Mutating an antibody Fv against a bacterial DUF4242 domain-containing protein

The target was a bacterial DUF4242 domain-containing protein, and the binder an antibody Fv. All structures and binding effects described here were predicted by computation, and none was measured in a laboratory.

Target sequence: MTGTDQSPLNRYLVETYWPGVTESQLVATTRRASNAAVMLTTQGTEIRCVHAMLVSKDEVSFCLFEADSEHTVAEACHDAGLRFDRILQVIQIEAPTM

Starting design: VH: QVQLQQSGADLVRPGASVKLSCTASGFTSKNDDMHWVKQRPEQGLEWIGRIIPDSGSTKYAPKFQDKATLTADTSSNTAYLQLSSLTSEDTAVYYCGRNNALESWGQGTTLTVSS VL: DIVMTQSQKLMSTSVGDRVSITCKASQIIDDLLAWYQQKPGQSPKPLIYLATKLNTGVPDRFTGSGSGTDFTLTINNVQSDDLADYFCLQTLSLPYTFGAGTKLELK

The predicted pose of the binder on its target:
């Protein structure tokens, strides 16, 4: 008997133009985003906050989520107080291993 | 640069229901949320709740859980605040606001509940 | 609920002065604090988000400072156009809560 076929989660980058952003601010924001994702997961949705990246010179951050939908990512961002400009579904390509 | 246009002032009787609207124009994002705020001179500003129109997800302040219903029509970029079982305590100006930081505000809708 | 306290209800000032309006949260809210200006008969105008960041179109004589629980909106070189109510908003947790406001008037 096969169980429910679960598709792989999709990946989303949350882009934020954030003038004056510091690493410590992004760390705090990422912690809130991770906590929001955990709370949503306990409520039955599939989402996790994977990591964040800061492009210091452009004052732009990117938070990577794995989630069942863009709606779930938006929910987590609103719950975390993560202001965002775009939520972009992405395909992550691993560099080949020789 | 989102502009929010709210429905006009309304005068209603106690016990009735009313539905206030807020239409967004200009640049909008698919995942933005819309918030509603009540303002009375003696009580200040009170957050009612928010809706993410694209998903229909809503959250309410506990005080408004049984008073307010938030809905949206994405095809018209319009969010709605329905208030039920109106009393004089519901007399206020109601604002809509865009996103967590309430980056844009509507002009407000004055609701008067009078017998 | 997180209580936001603006201890000064009314402040009198003169054109050219520097004014500081305070807002205190009942618990740590990180930098999830916004400031608004409201003039009589108008809707609120966003001034500051994330405690320190200036909203588009807001003059740079407005500055926000603080983090955690204690926050300040500073208006440098007050202009007559700055006569308004000012209030803070926390957006860390639901329900979002506003300060009661500080009215700024000219002497």
């Amino acid at each position: 008997m096969t169980g429910t076929d679960q598709s792989p989660l999709n990946r989303y980058l949350v882009e934020t133009y954030w003038p004056g952003v510091t690493e410590s601010q992004l760390v705090a924001t990422t912690r809130r985003a991770s906590n929001a994702a955990v709370m949503l997961t306990t409520q039955g949705t599939e989402i996790r906050c994977v990591h964040a990246m800061l492009v210091s010179k452009d004052e732009v951050s990117f938070c990577l989520f794995e989630a069942d939908s863009e709606h779930t990512v938006a929910e987590a961002c609103h719950d975390a107080g993560l202001r965002f400009d775009r939520i972009l579904q992405v395909i992550q390509i691993e560099a080949p291993t020789m | 640069q989102v502009q929010l246009q709210q429905s006009g002032a309304d005068l209603v009787r106690p016990g009735a229901s009313v539905k206030l609207s807020c239409t967004a124009s200009g640049f909008t994002s698919k995942n933005d949320d819309m918030h509603w705020v009540k303002q009375r001179p003696e009580q200040g500003l009170e957050w009612i709740g928010r809706i993410i129109p694209d998903s229909g997800s809503t959250k309410y302040a506990p005080k408004f859980q049984d008073k307010a219903t938030l809905t949206a029509d994405t095809s018209s970029n319009t969010a709605y605040l329905q208030l039920s079982s109106l009393t004089s305590e519901d007399t206020a100006v109601y604002y809509c606001g865009r996103n967590n930081a309430l980056e844009s505000w509507g002009q407000g809708t004055t609701l008067t509940v009078s017998s | 609920d997180i209580v936001m306290t603006q201890s000064q209800k009314l402040m009198s000032t003169s054109v050219g002065d520097r004014v500081s309006i305070t807002c205190k949260a009942s618990q740590i809210i990180d930098d999830l604090l916004a400031w608004y200006q409201q003039k009589p008969g108008q809707s609120p105008k966003p001034l500051i988000y994330l405690a320190t960041k200036l909203n588009t179109g807001v003059p740079d004589r407005f500055t926000g400072s603080g983090s955690g629980t204690d926050f300040t909106l500073t208006i440098n070189n007050v202009q007559s156009d700055d006569l308004a109510d000012y209030f803070c908003l926390q957006t860390l947790s639901l329900p979002y809560t506003f300060g009661a406001g500080t009215k700024l008037e000219l002497k």

Numbering runs sequentially along each chain, and binder residues are marked VH or VL. The starting design sat with VH against the target helix carrying E70, H71, E75, H78 and D79. VH K30, R50 and K59 formed salt bridges with its acids, VH D33, I52 and N100 gathered around H78, and VH N31 reached across to target F84 and I87. VH E103 paired with target R83, while VL D30 paired with target R31 and R32. This design was the first incumbent, the best so far, and only a better design could replace it.

Design 1. As a result of VH N31P/VL L92D, predicted affinity fell sharply. VH N31 had hydrogen-bonded to target E70 and, through its backbone, to H78, whereas VL L92 only grazed target R32 and D79. Proline restricts the backbone and lacks a polar side chain, which may have hurt, but no reliable pose emerged to separate the two mutations.

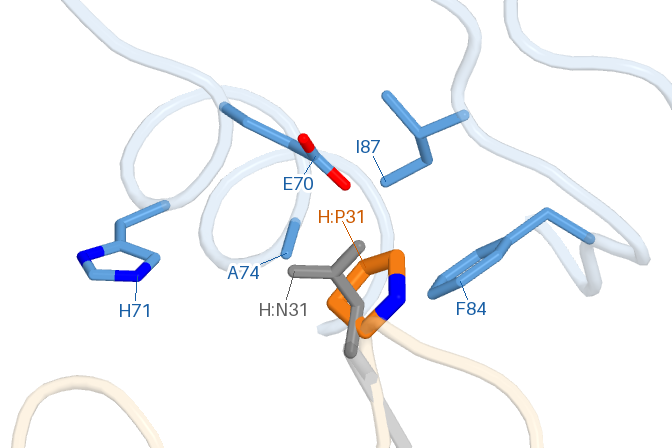
VH N31P laid onto the earlier pose near target E70, A74, F84 and I87, with the old side chain gray, the new one orange and target residues blue. Only one of the repeated predictions is pictured each time, with dashes for its possible hydrogen bonds; the discussion ignores those that don't recur across predictions.

Design 2. Once VH N31Q/D54F/S57W was made, the binder was predicted to grip about as tightly as the incumbent, though in a different pose. VH Q31 left target E70 for R83 and F84. VH F54 lost the aspartate's hydrogen bond to target H71, and VH W57 traded a hydrogen bond to E75 for broad packing along the helix. The incumbent stayed.

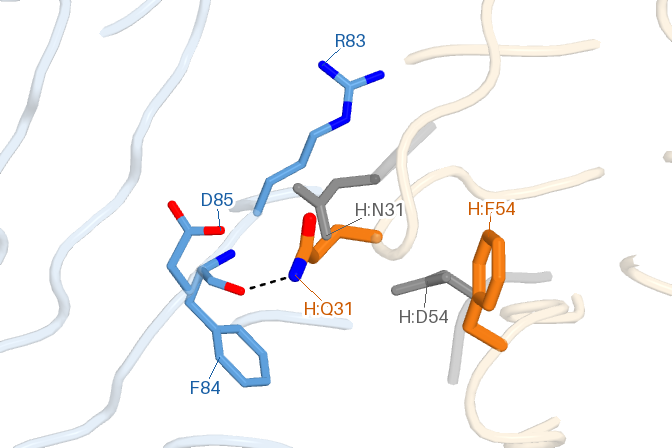
VH N31Q/D54F with target R83, F84 and D85, the old binder laid onto the new pose.

Design 3. When it came to VL D30Q, predicted binding got much worse, and the complex could not be modelled with confidence. The aspartate had formed salt bridges with target R31 and R32. Glutamine is longer and neutral, so this lone mutation suggested that a short acid suits those arginines.

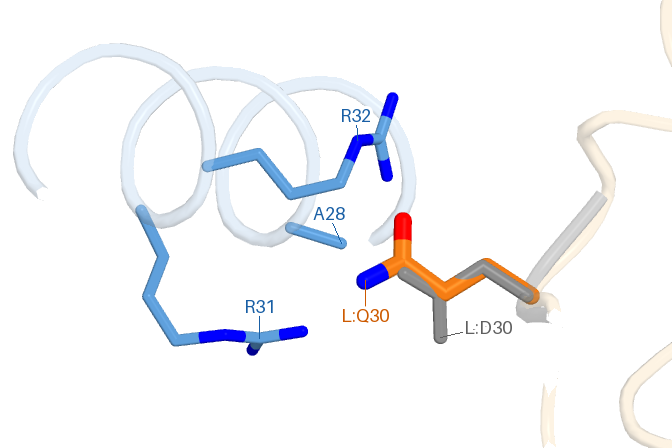
VL D30Q laid onto the earlier pose near target A28, R31 and R32.

Design 4. As a result of VH D54H/VL L32I, much predicted affinity was lost. VH D54 had hydrogen-bonded to target H71, and VL L32 had rested against target R32. Isoleucine branches nearer the backbone and might fit less well, but without a dependable pose the cause remained unclear.

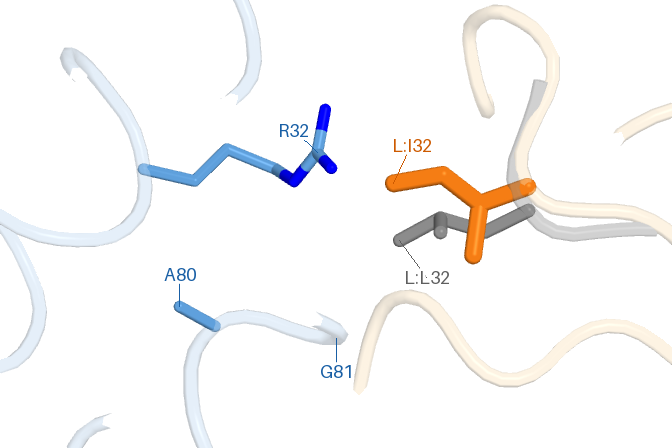
VL L32I laid onto the earlier pose near target R32, A80 and G81.

Design 5. As a result of VL L94Y, predicted affinity increased. The leucine had made no lasting contact, whereas tyrosine lay against target D79 and hydrogen-bonded to it. A side chain with a polar tip plausibly suited this spot better, even though VH K59 lost its salt bridge to D79 and VH N100 its bond to the target H78 backbone. This became the incumbent.

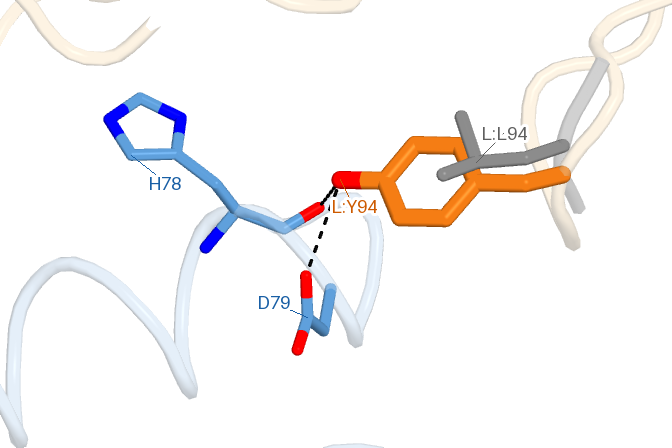
VL L94Y with target H78 and D79.

Design 6. Once VH N31H/D33S was made, the modelled grip was tighter than the incumbent's. VH H31 kept the asparagine's hydrogen bonds and its packing on target A74, F84 and I87, and also packed against E70. The smaller, neutral VH S33 still bonded to target H78, and VH N100 gained a bond to that residue. The fit may have become snugger, though neither mutation could be credited alone. Both were carried forward.

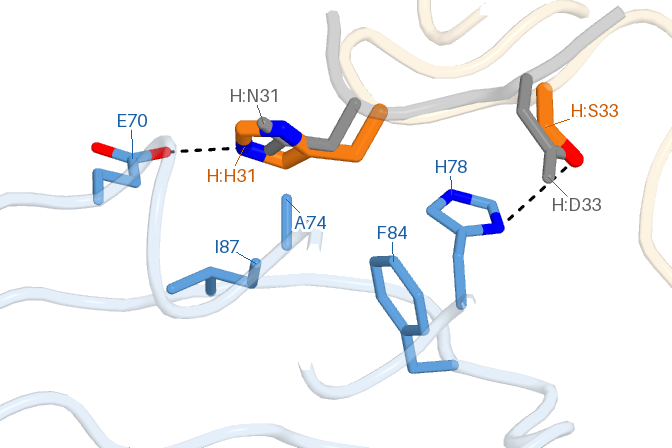
VH N31H/D33S with target E70, A74, H78, F84 and I87.

Design 7. When it came to VH S29N/D54E/VL K53T, predicted binding got better. VH S29 had bonded to the target D85 backbone; the longer asparagine also bonded to the F84 backbone and packed against that residue. VH E54 and VL T53 gave up hydrogen bonds to target H71 and the G20 backbone, respectively. VH R50 gained a salt bridge to target E75, while VH K30 lost its bridge to E70. The asparagine was a plausible but unproven source of the gain, and all three mutations entered the incumbent.

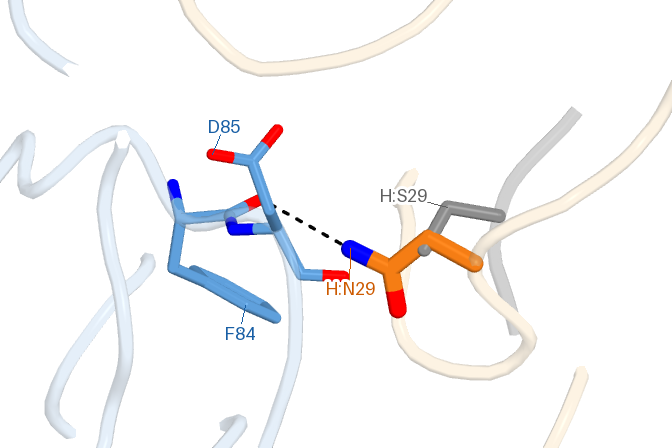
VH S29N with target F84 and D85.

Design 8. As a result of VL Y94E, predicted affinity was neither gained nor lost. The hydrogen bond to target D79 gave way to like charges at close range, normally a penalty. VH K59 regained its salt bridge to D79, perhaps compensating. The tyrosine was kept, although its bond appeared dispensable.

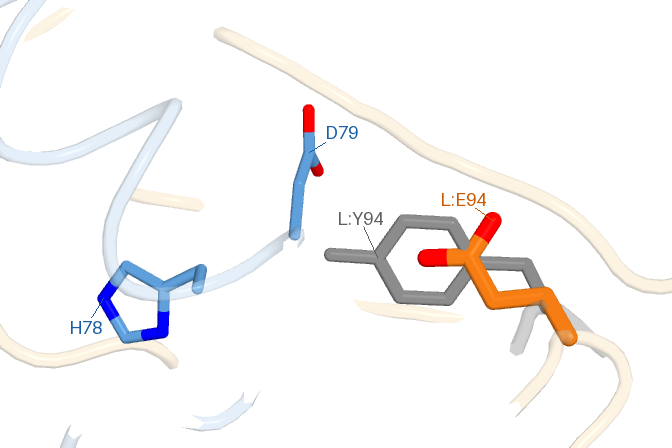
VL Y94E with target H78 and D79.

Design 9. As a result of VL Y94R/Y96W, predicted affinity held. VL R94 replaced the hydrogen bond to target D79 with a salt bridge, and VL W96 lost the tyrosine's faint contact with target H78. An exposed salt bridge competes with water, which may explain why the incumbent was not displaced.

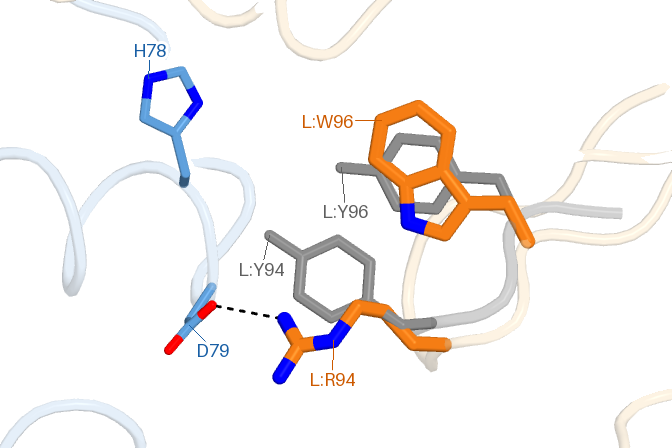
VL Y94R/Y96W with target H78 and D79.

Design 10. Once VH H31Y/N100S was made, the binder was expected to grip more loosely than the incumbent. VH Y31 reached target H71 but lost the hydrogen bond to E70 and the packing on I87. VH S100 gave up light contacts around target H78, and VH N29 let go of F84. Tyrosine may have been too long here, though the serine could share the blame.

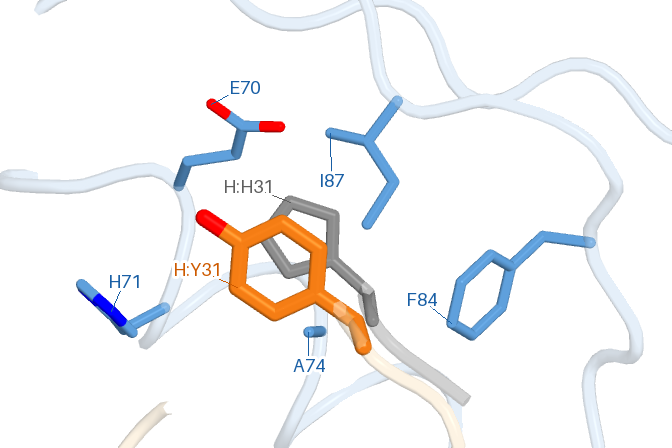
VH H31Y with target E70, H71, A74, F84 and I87.

Design 11. When it came to VH S57A/K59P/VL L32H, predicted binding got far worse. VH A57 lacked the hydroxyl that had bonded to target E75, and VH P59 lost the lysine's marginal contacts. VH R50 also lost its bridge to E75. VL H32 added a hydrogen bond to target R32, but VL D31 lost its bond to Q25. A weakened hold on E75 or strain from the proline may have outweighed the new contacts.

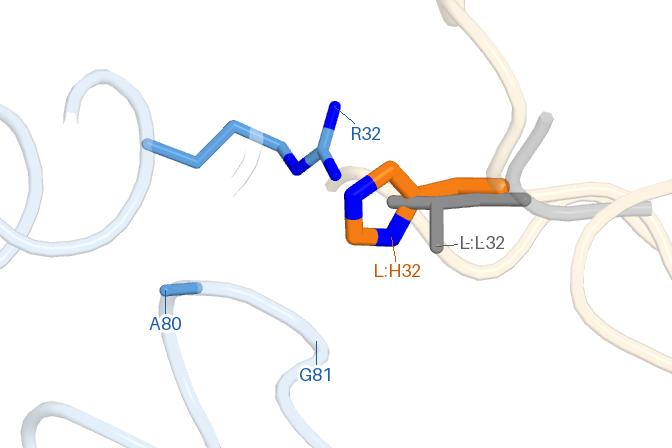
VL L32H with target R32, A80 and G81.

Design 12. As a result of VH D32A/N100V/E103D, predicted affinity showed no clear gain or loss. VH A32 remained peripheral, while VH V100 turned glancing contacts into packing against target H78, G81 and R83. The shorter VH D103 kept the salt bridge to R83 but no longer packed against it. These changes may have balanced out, and the incumbent stood.

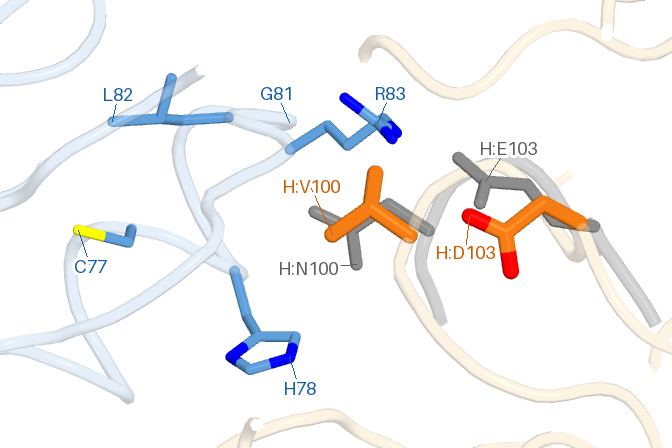
VH N100V/E103D with target C77, H78, G81, L82 and R83.

Design 13. As a result of VH S57H/K59Y, predicted affinity decreased. VH H57 preserved the hydrogen bond to target E75 and added packing, while VH Y59 made no lasting contact, and VH N29 slipped off target F84. Removing a positive charge near target E75 and D79 may have mattered, but the local contacts did not clearly explain the drop.

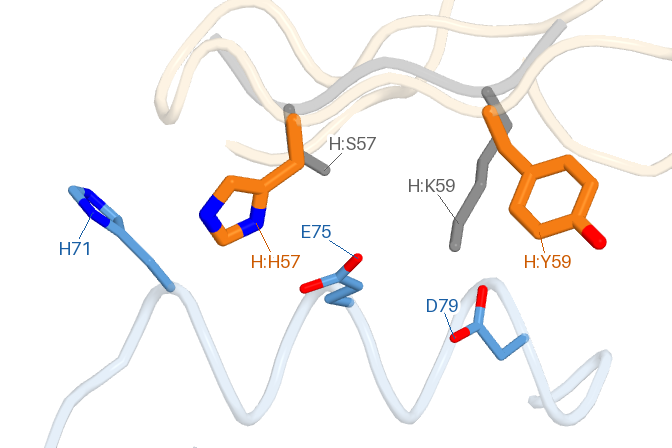
VH S57H/K59Y with target H71, E75 and D79.

Design 14. Once VH S33D/I52V/VL D30N was made, the modelled grip was much looser than the incumbent's. VH D33 met target H78 as the serine had, but the smaller VH V52 no longer reached E75, and neutral VL N30 lost the salt bridge to target R32. The pose shifted, breaking the bond between VH H31 and target E70. The result echoed design 3 without isolating the lost charge.

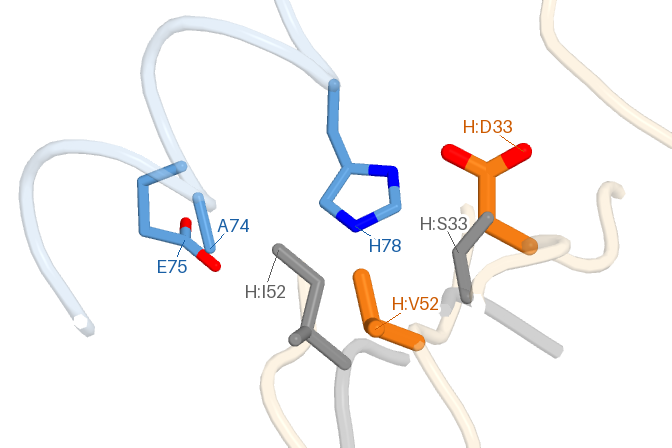
VH I52V/S33D with target A74, E75 and H78.

Design 15. When it came to VL Y96N, predicted binding stayed about where it was. The tyrosine had only brushed target H78, and asparagine made no stable contact, so this position probably contributed little. The incumbent was retained.

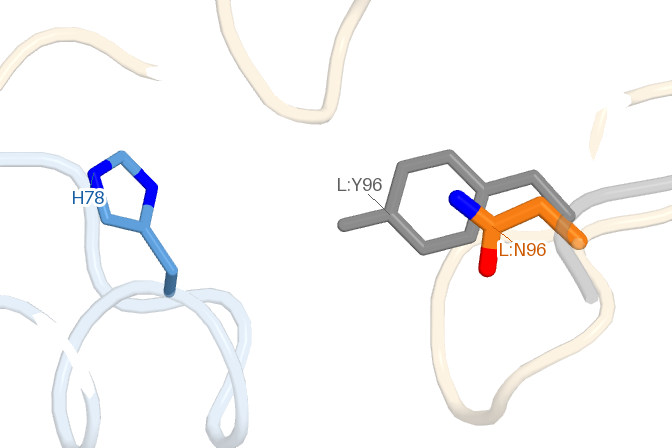
VL Y96N with target H78.

Design 16. As a result of VH R50I/VL D31Y, a great deal of predicted affinity was lost. VL Y31 expanded the aspartate's bond to target Q25 into packing on W18 and Q25 and hydrogen bonds reaching T29 and R32. VH I50, however, could not replace the arginine's salt bridges to target E75 and D79. That loss was the likelier cause, even with VH K59 bridging to D79 again.

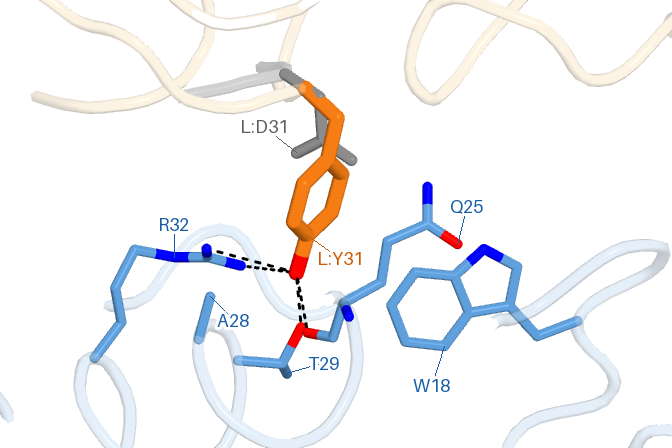
VL D31Y with target W18, Q25, A28, T29 and R32.

Design 17. As a result of VH N29S/VL D30E/L32W, predicted affinity fell. VH S29 lost the backbone bonds to target F84 and D85, and VL E30, though still acidic, only skimmed target R32. VL W32 extended its packing from R32 to target G81 and L82, apparently without making up the difference. Reach may matter as well as charge at VL 30.

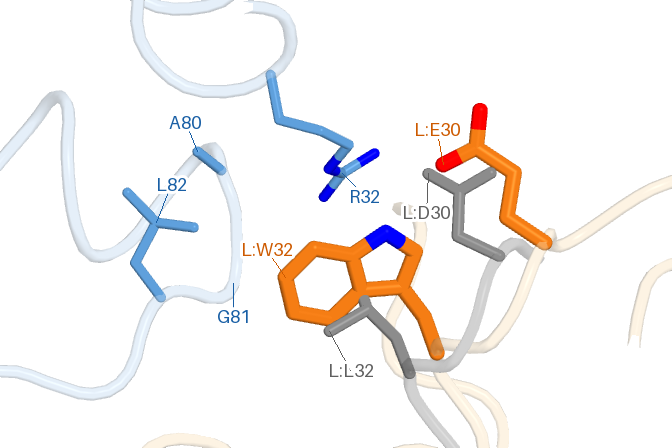
VL L32W/D30E with target R32, A80, G81 and L82.

Design 18. Once VH R50N/S55R/VL Y96L was made, the binder was predicted to grip far more loosely than the incumbent, and no trustworthy pose was found. Asparagine removed the VH R50 charge facing target E75 and D79, and a bulky arginine replaced VH S55 against target H71. Either could have been costly, whereas VL 96 had already tolerated a change.

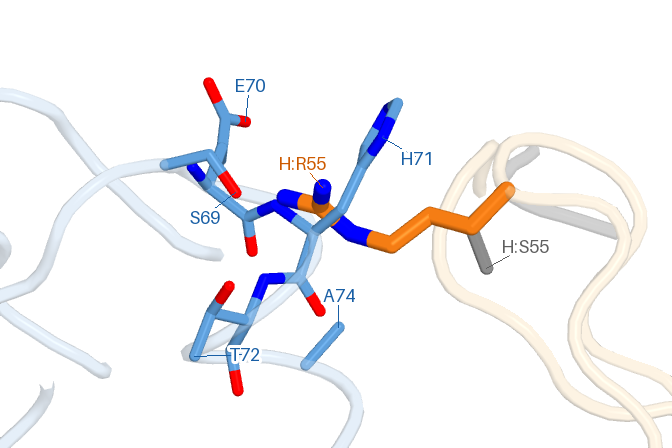
VH S55R laid onto the earlier pose near target S69, E70, H71, T72 and A74.

Design 7 was the best overall, carrying VH S29N/N31H/D33S/D54E and VL K53T/L94Y. Its interface was modelled with confidence, and its predicted binding was far better than the starting design's.

Final design: VH: QVQLQQSGADLVRPGASVKLSCTASGFTNKHDSMHWVKQRPEQGLEWIGRIIPESGSTKYAPKFQDKATLTADTSSNTAYLQLSSLTSEDTAVYYCGRNNALESWGQGTTLTVSS VL: DIVMTQSQKLMSTSVGDRVSITCKASQIIDDLLAWYQQKPGQSPKPLIYLATTLNTGVPDRFTGSGSGTDFTLTINNVQSDDLADYFCLQTLSYPYTFGAGTKLELK

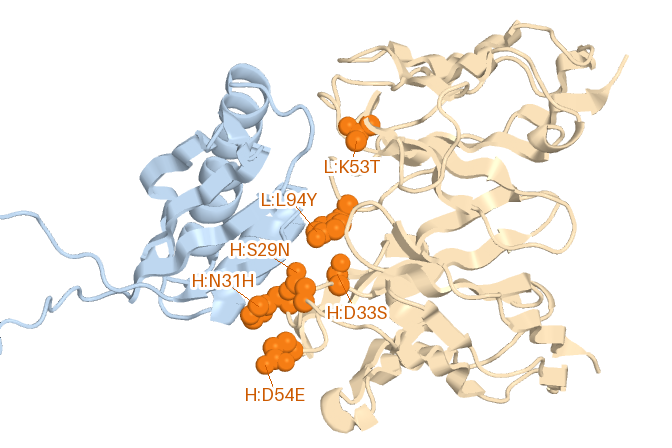
The final complex, with the target pale blue, the binder pale orange and the side chains that differ from the start as orange spheres.

Against this target, the predictions favored matching charges across the site: arginine at VH 50 for target E75 and D79, aspartate at VL 30 for target R32, and an acid at VH 103 for target R83. Between them, they favored histidine at VH 31 spanning target E70 to I87, serine at VH 33 and isoleucine at VH 52 against H78, and asparagine at VH 29 along the F84 and D85 backbone. Most of these preferences were inferred from combined mutations. Tyrosine at VL 94 improved on leucine, though other polar residues served about as well there, and VL 96 was permissive.

The predictions argued against neutralizing VL 30 or VH 50 and, less directly, against proline at VH 31 or 59 and against replacing VL L32. Extra aromatic packing did not rescue designs that gave up the charge pairs at VL 30 or VH 50.